A binder to this site on the double-stranded RNA-binding domain (DRBM) of ribonuclease 3 from Francisella tularensis subsp. mediasiatica has to cover greasy leucine, isoleucine and methionine side chains while satisfying the polar amides beside them, on a largely helical surface. Every structure and outcome described here came from computational prediction, and none from a binding measurement.

Target sequence: DSKSKLQEILLQNALSLPEYSIETIDGKDHEQQFTVVAVSKDLNLRVKAQGTSRKKAEQKTAEKMIEMLSQ

Starting nanobody, numbered sequentially along its chain: QVQLQESGGGLVQAGGSLRLSCAASGSSYSFAVSGWYRQAPGKQRELLASILLSGSPSYADSVKDRFTISRDNAKNTVYLQINSLKPEDTAVYYCNSLVLIAEYNYNLYWGQGTQVTVSS

The starting nanobody was the first incumbent, the best design so far, on which each new design was built and against which it was compared. All changes were in the binder.

The first design was S54->T + N105->T + L108->T. S54 in CDR2 grazed target Q71 and N105 in CDR3 grazed target Q12, while L108 lay against target N13 and hydrogen-bonded to it through its backbone. The design ranked worse, and no reliable pose emerged. Shorter, beta-branched threonine may have disturbed the fit at N13, but the changes were not separated.

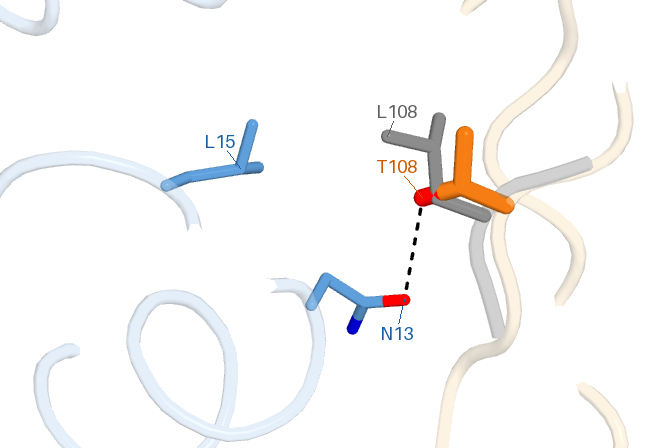
L108->T near target N13 and L15, with the old side chain gray, the new one orange and target residues blue. Only one of the repeated predictions is pictured each time, with dashes for its possible hydrogen bonds; the discussion ignores those that don't recur across predictions.

In V33->I + L52->F + Y106->F, V33 of CDR1 had brushed target L43 and L69, and L52 of CDR2 had rested on target L45 and M68. Y106 of CDR3 had covered target I9 and L69, its backbone hydrogen-bonding to N13. Predicted binding was worse, with an uncertain pose. Extra bulk at 33 or 52, or the missing hydroxyl at 106, could have been responsible.

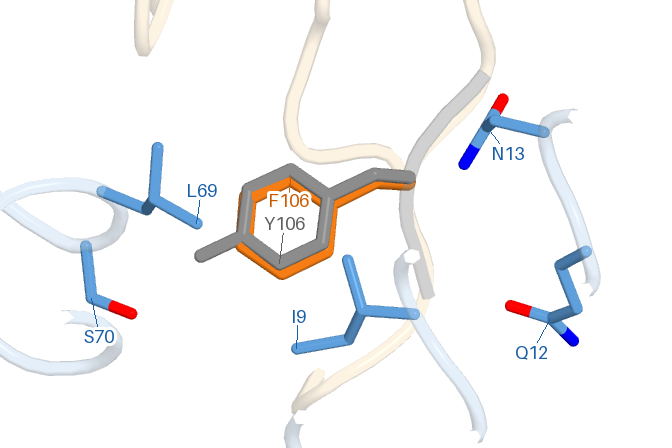
Y106->F with target I9, Q12, N13, L69 and S70.

L53->Y + Y106->L + N107->T replaced the same tyrosine, a CDR2 leucine lying against target Q71, and a CDR3 asparagine at the edge of target N13. It ranked far worse and could not be placed with confidence. Leucine kept position 106 hydrophobic but lacked a flat ring, one possible cause among the three changes.

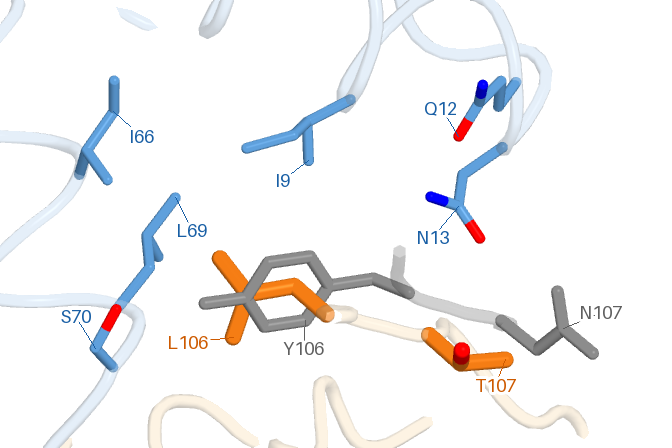
Y106->L and N107->T with target I9, Q12, N13, I66, L69 and S70.

A32->V + L98->H + Y106->R altered A32 in CDR1 and L98 and Y106 in CDR3, all of which contacted target L69. The combination was predicted to be very harmful and gave no dependable pose. Added bulk, polarity and charge plausibly suited that leucine poorly, though their shares were unknown.

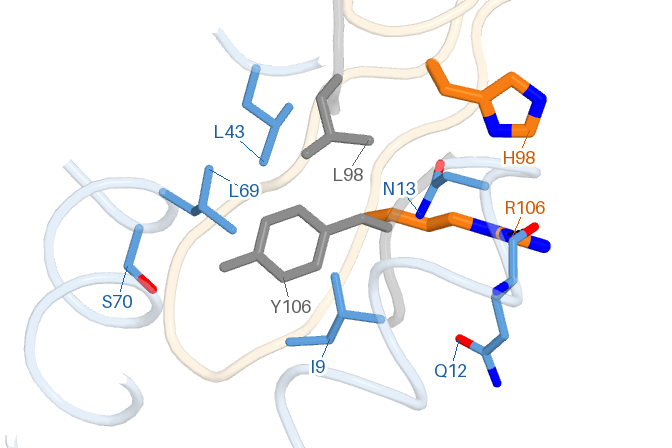
Y106->R and L98->H with target I9, Q12, N13, L43, L69 and S70.

Y106->N changed only the residue spanning target I9 and L69. This design was predicted to bind far worse, and its placement was unresolved. Asparagine still had a backbone to offer N13, so the loss probably reflected a small polar side chain failing to cover the hydrophobic patch.

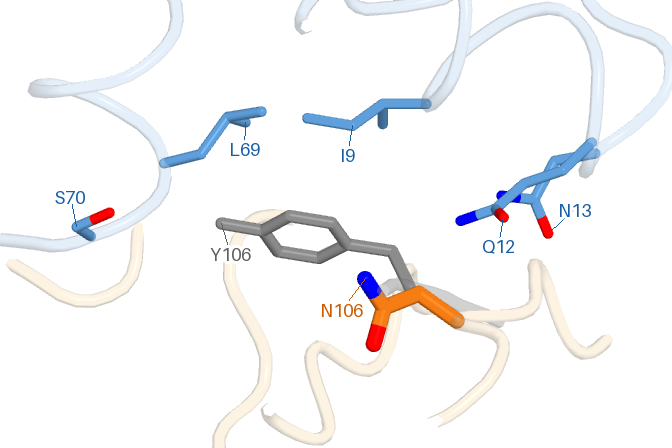
Y106->N, laid onto the earlier design's pose, with target I9, Q12, N13, L69 and S70.

S58->G removed a CDR2 side chain that only skimmed target N44. The change was predicted to be harmless, but the incumbent stayed. Glycine made similarly faint contact, suggesting that the serine hydroxyl contributed little.

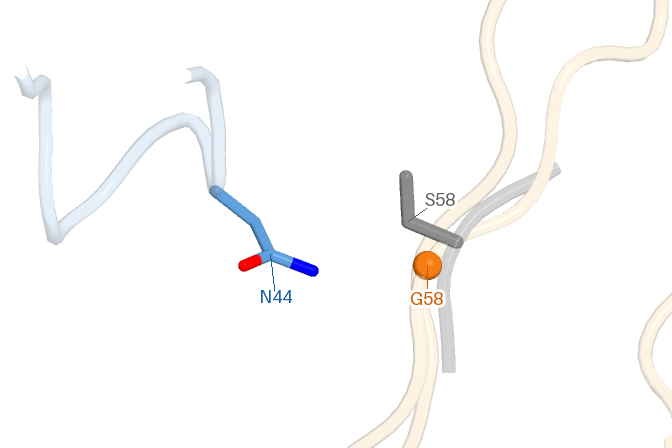
S58->G beside target N44.

S58->H put a larger, polar ring at the same position near target N44. The ranking was about the same, and the change was not kept. Histidine both pressed against N44 and hydrogen-bonded to it. A polar contact at the rim may merely have replaced interactions with water.

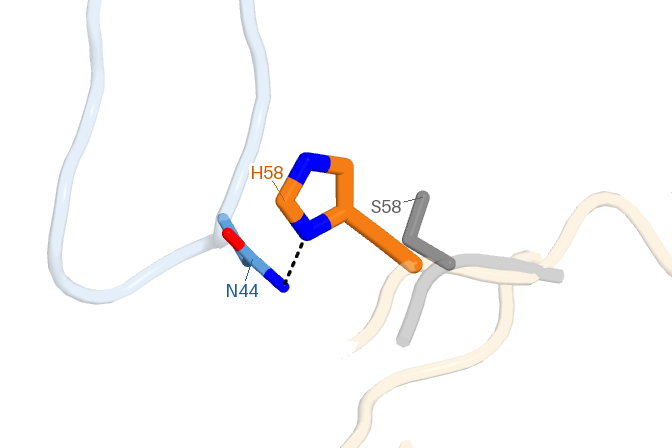
S58->H beside target N44.

A32->M lengthened the small CDR1 side chain that sat on target L69. The design ranked worse and lacked a trustworthy pose. Since methionine is also nonpolar, limited room was a likelier explanation than mismatched chemistry.

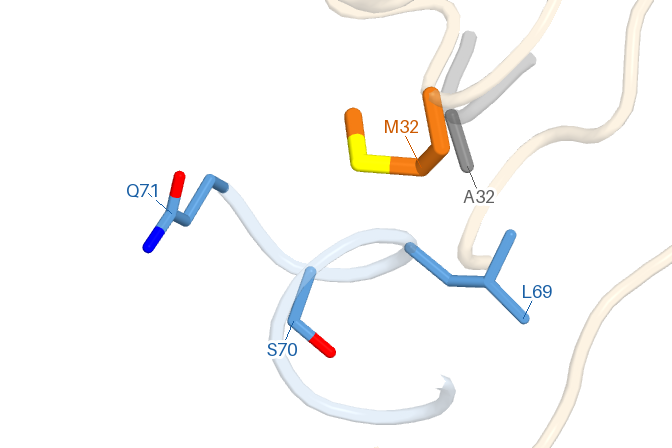
A32->M with target L69, S70 and Q71.

Y104->G removed a CDR3 ring that lay across target K5 and I66. Predicted binding hardly moved, and the incumbent was retained. Glycine lost that packing and only brushed target I9. Unlike Y106, this tyrosine appeared dispensable, although the contacts alone did not show why.

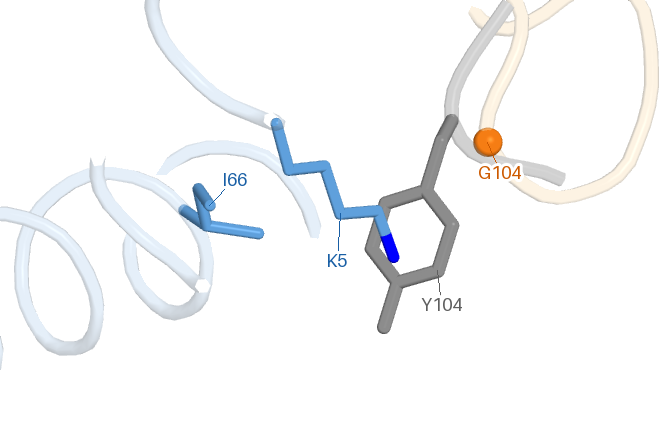
Y104->G with target K5 and I66.

Y29->G + L53->N + I101->R involved one residue in each CDR. L53 touched target Q71, whereas Y29 and I101 had no persistent target contact. The design ranked better and became the incumbent, carrying all three changes forward. N53 stayed against Q71 and added a hydrogen bond to its backbone, while G29 and R101 still made no steady contact. An amide may have suited this polar end of the target sequence better than leucine, but no design isolated it. In this model the hydrogen bonds of Y106 also extended to target S70 and the backbone of L69.

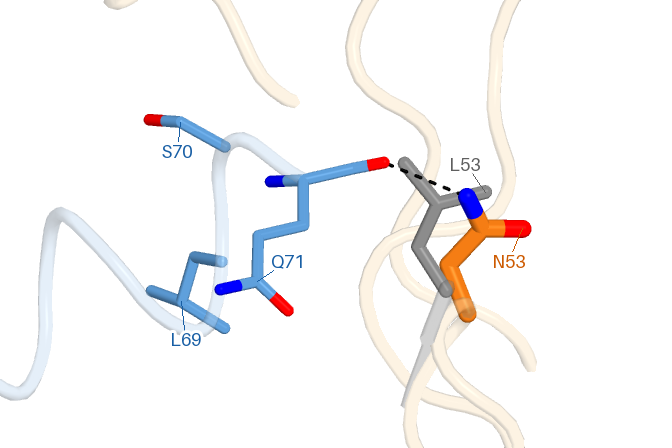
L53->N with target L69, S70 and Q71.

S56->I changed a CDR2 residue that had no lasting contact with the target. It was predicted to be harmless and was not adopted. Isoleucine found no steady partner either, so its added hydrophobic surface presumably went unused.

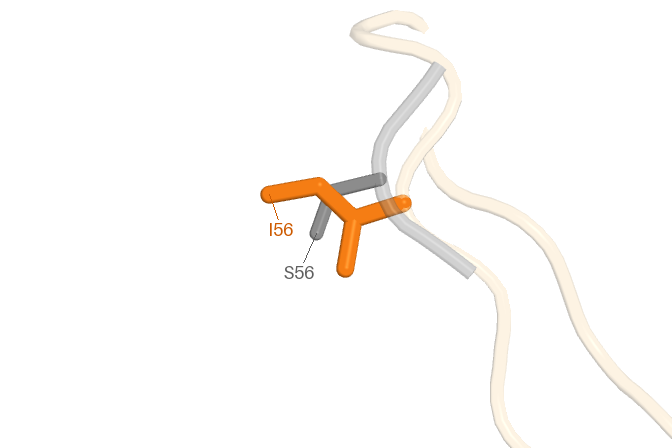
S56->I, with no target residue close enough to be drawn.

S50->F + L52->F + Y106->Q altered the CDR2 serine hydrogen-bonded to target N44, the leucine on target L45 and M68, and the tyrosine on target I9 and L69. The result ranked far worse, with no credible pose. Glutamine may have failed at 106 much as asparagine had, and the new rings may also have crowded CDR2.

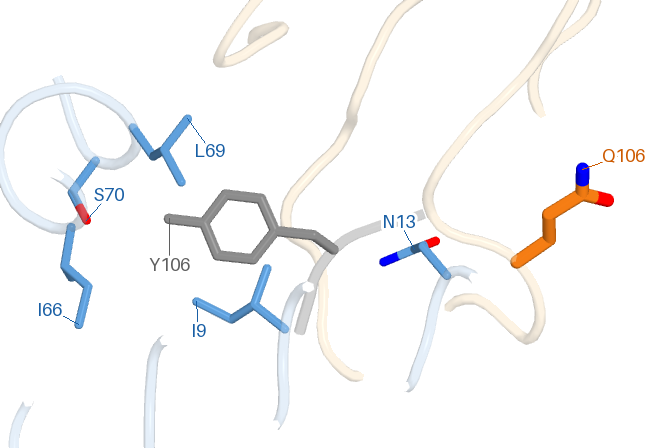
Y106->Q, laid onto the earlier design's pose, with target I9, N13, I66, L69 and S70.

Y106->P replaced only that tyrosine, which combined packing on target I9 and L69 with hydrogen bonds to N13, L69 and S70. The model predicted much worse binding and did not settle on a pose. Proline has no aromatic ring, hydroxyl or backbone NH, and it restricts loop shape, so it probably compromised packing and hydrogen bonding together.

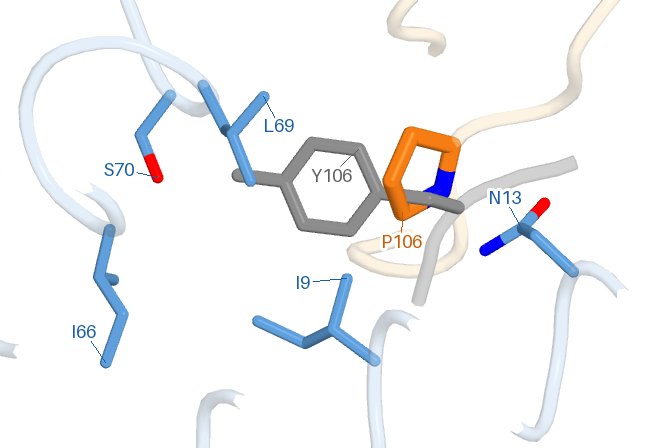
Y106->P with target I9, N13, I66, L69 and S70.

In S50->Q + L52->R + N107->H, the old residues had, respectively, hydrogen-bonded to target N44, covered L45 and M68, and grazed N13. This design ranked far worse. Q50 bonded to the backbone of target D42 instead, R52 kept L45 but lost M68, and H107 remained marginal. Binder S58 gained a hydrogen bond to N44, while framework L47 lost its packing there. The longer side chains may have shifted CDR2, with new polar contacts failing to repay the lost fit.

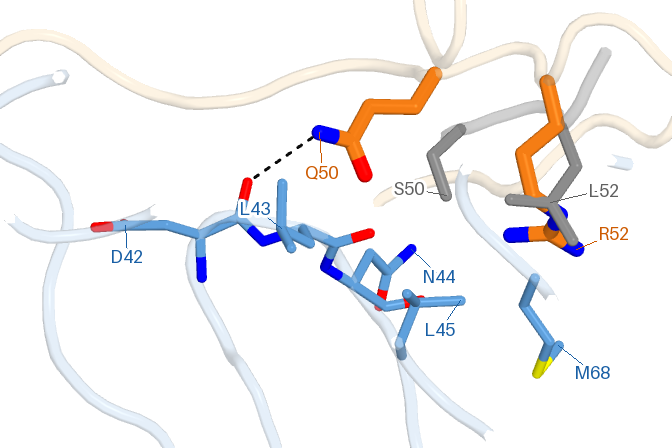
L52->R and S50->Q with target D42, L43, N44, L45 and M68.

L52->R + S58->T + Y59->L paired that change over target L45 and M68 with two at CDR2 positions on the fringe of target N44. It was predicted to bind worse. R52 reached both L45 and M68, T58 rested on N44, and L59 made no steady contact. Placing a charge against nonpolar residues may have been costly even with packing preserved, though the other changes could have contributed.

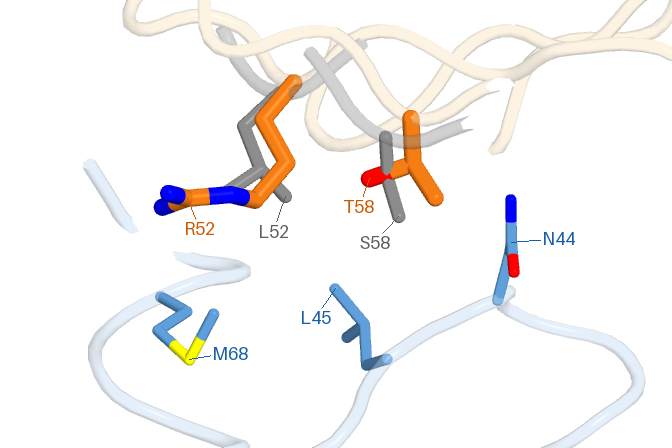
L52->R and S58->T with target N44, L45 and M68.

L52->D alone put a short acid in place of the leucine on target L45 and M68. The change was predicted to be harmful. D52 touched M68 but no longer L45, and nearby hydrogen bonds rearranged. Binder S50 moved from target N44 to the L43 backbone, N53 moved from the Q71 backbone to that of M68, and S58 bonded to N44. Together with the arginine designs, this suggested that the patch disfavored charge of either sign.

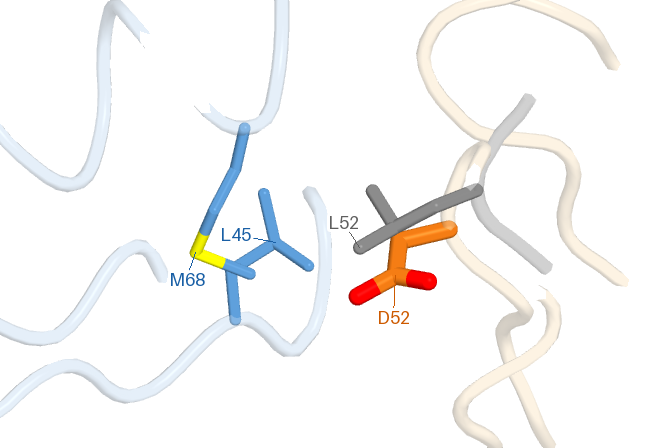
L52->D with target L45 and M68.

L100->R changed a CDR3 leucine that only just reached target S70. It was predicted to be helpful, and this design became the incumbent. R100 packed against S70, with no hydrogen bond or salt bridge identified. Its long side chain probably made fuller contact at this polar edge while leaving the charged tip in water.

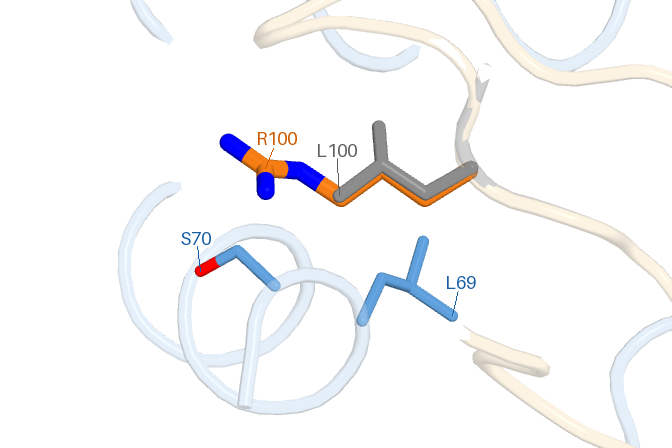
L100->R with target L69 and S70.

N107->T changed the CDR3 residue that brushed target N13. The design ranked about the same and did not displace the incumbent. Threonine made equally slight contact, suggesting that the position tolerated either small polar residue and that this change was not the main liability in the earlier design containing it.

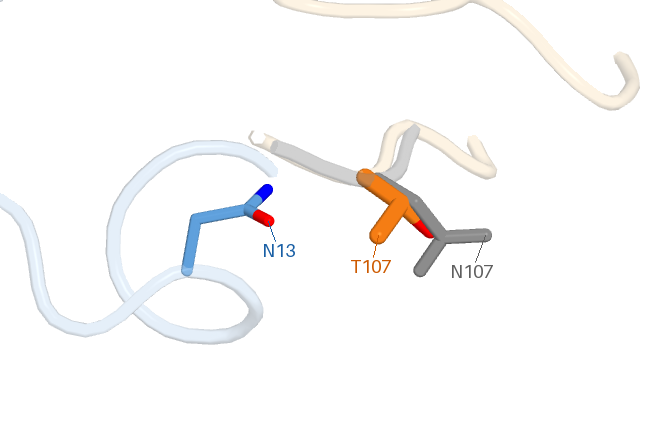
N107->T beside target N13.

The best design overall carried Y29->G + L53->N + L100->R + I101->R. It ranked far better than the starting nanobody, and its predicted interface was moderately confident.

Its sequence: QVQLQESGGGLVQAGGSLRLSCAASGSSGSFAVSGWYRQAPGKQRELLASILNSGSPSYADSVKDRFTISRDNAKNTVYLQINSLKPEDTAVYYCNSLVRRAEYNYNLYWGQGTQVTVSS

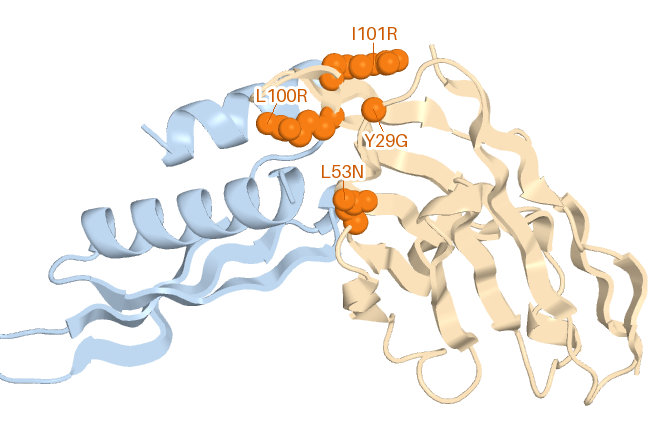
The whole final complex, with the target pale blue, the binder pale orange and side chains that differ from the start as orange spheres.

Overall, the predictions favored nonpolar cover for the target's hydrophobic residues, with polar groups at the margins. Binder position 106 was best served by tyrosine, covering target I9 and L69 while its backbone, like that of L108, hydrogen-bonded to N13. Every design that replaced it ranked worse. Position 52 favored leucine on target L45 and M68, and position 32 a small side chain against L69. Binder S50 and L47 held target N44, though neither was tested alone. At the edge formed by target S70 and Q71, arginine was favored at 100, as was asparagine at 53 within a combined change. Positions 56, 58, 104 and 107 tolerated the single changes tried, without gain. The predictions argued against losing the ring at 106, adding bulk at 32, placing charge at 52, and trading hydrophobic packing at these positions for extra hydrogen bonds nearby.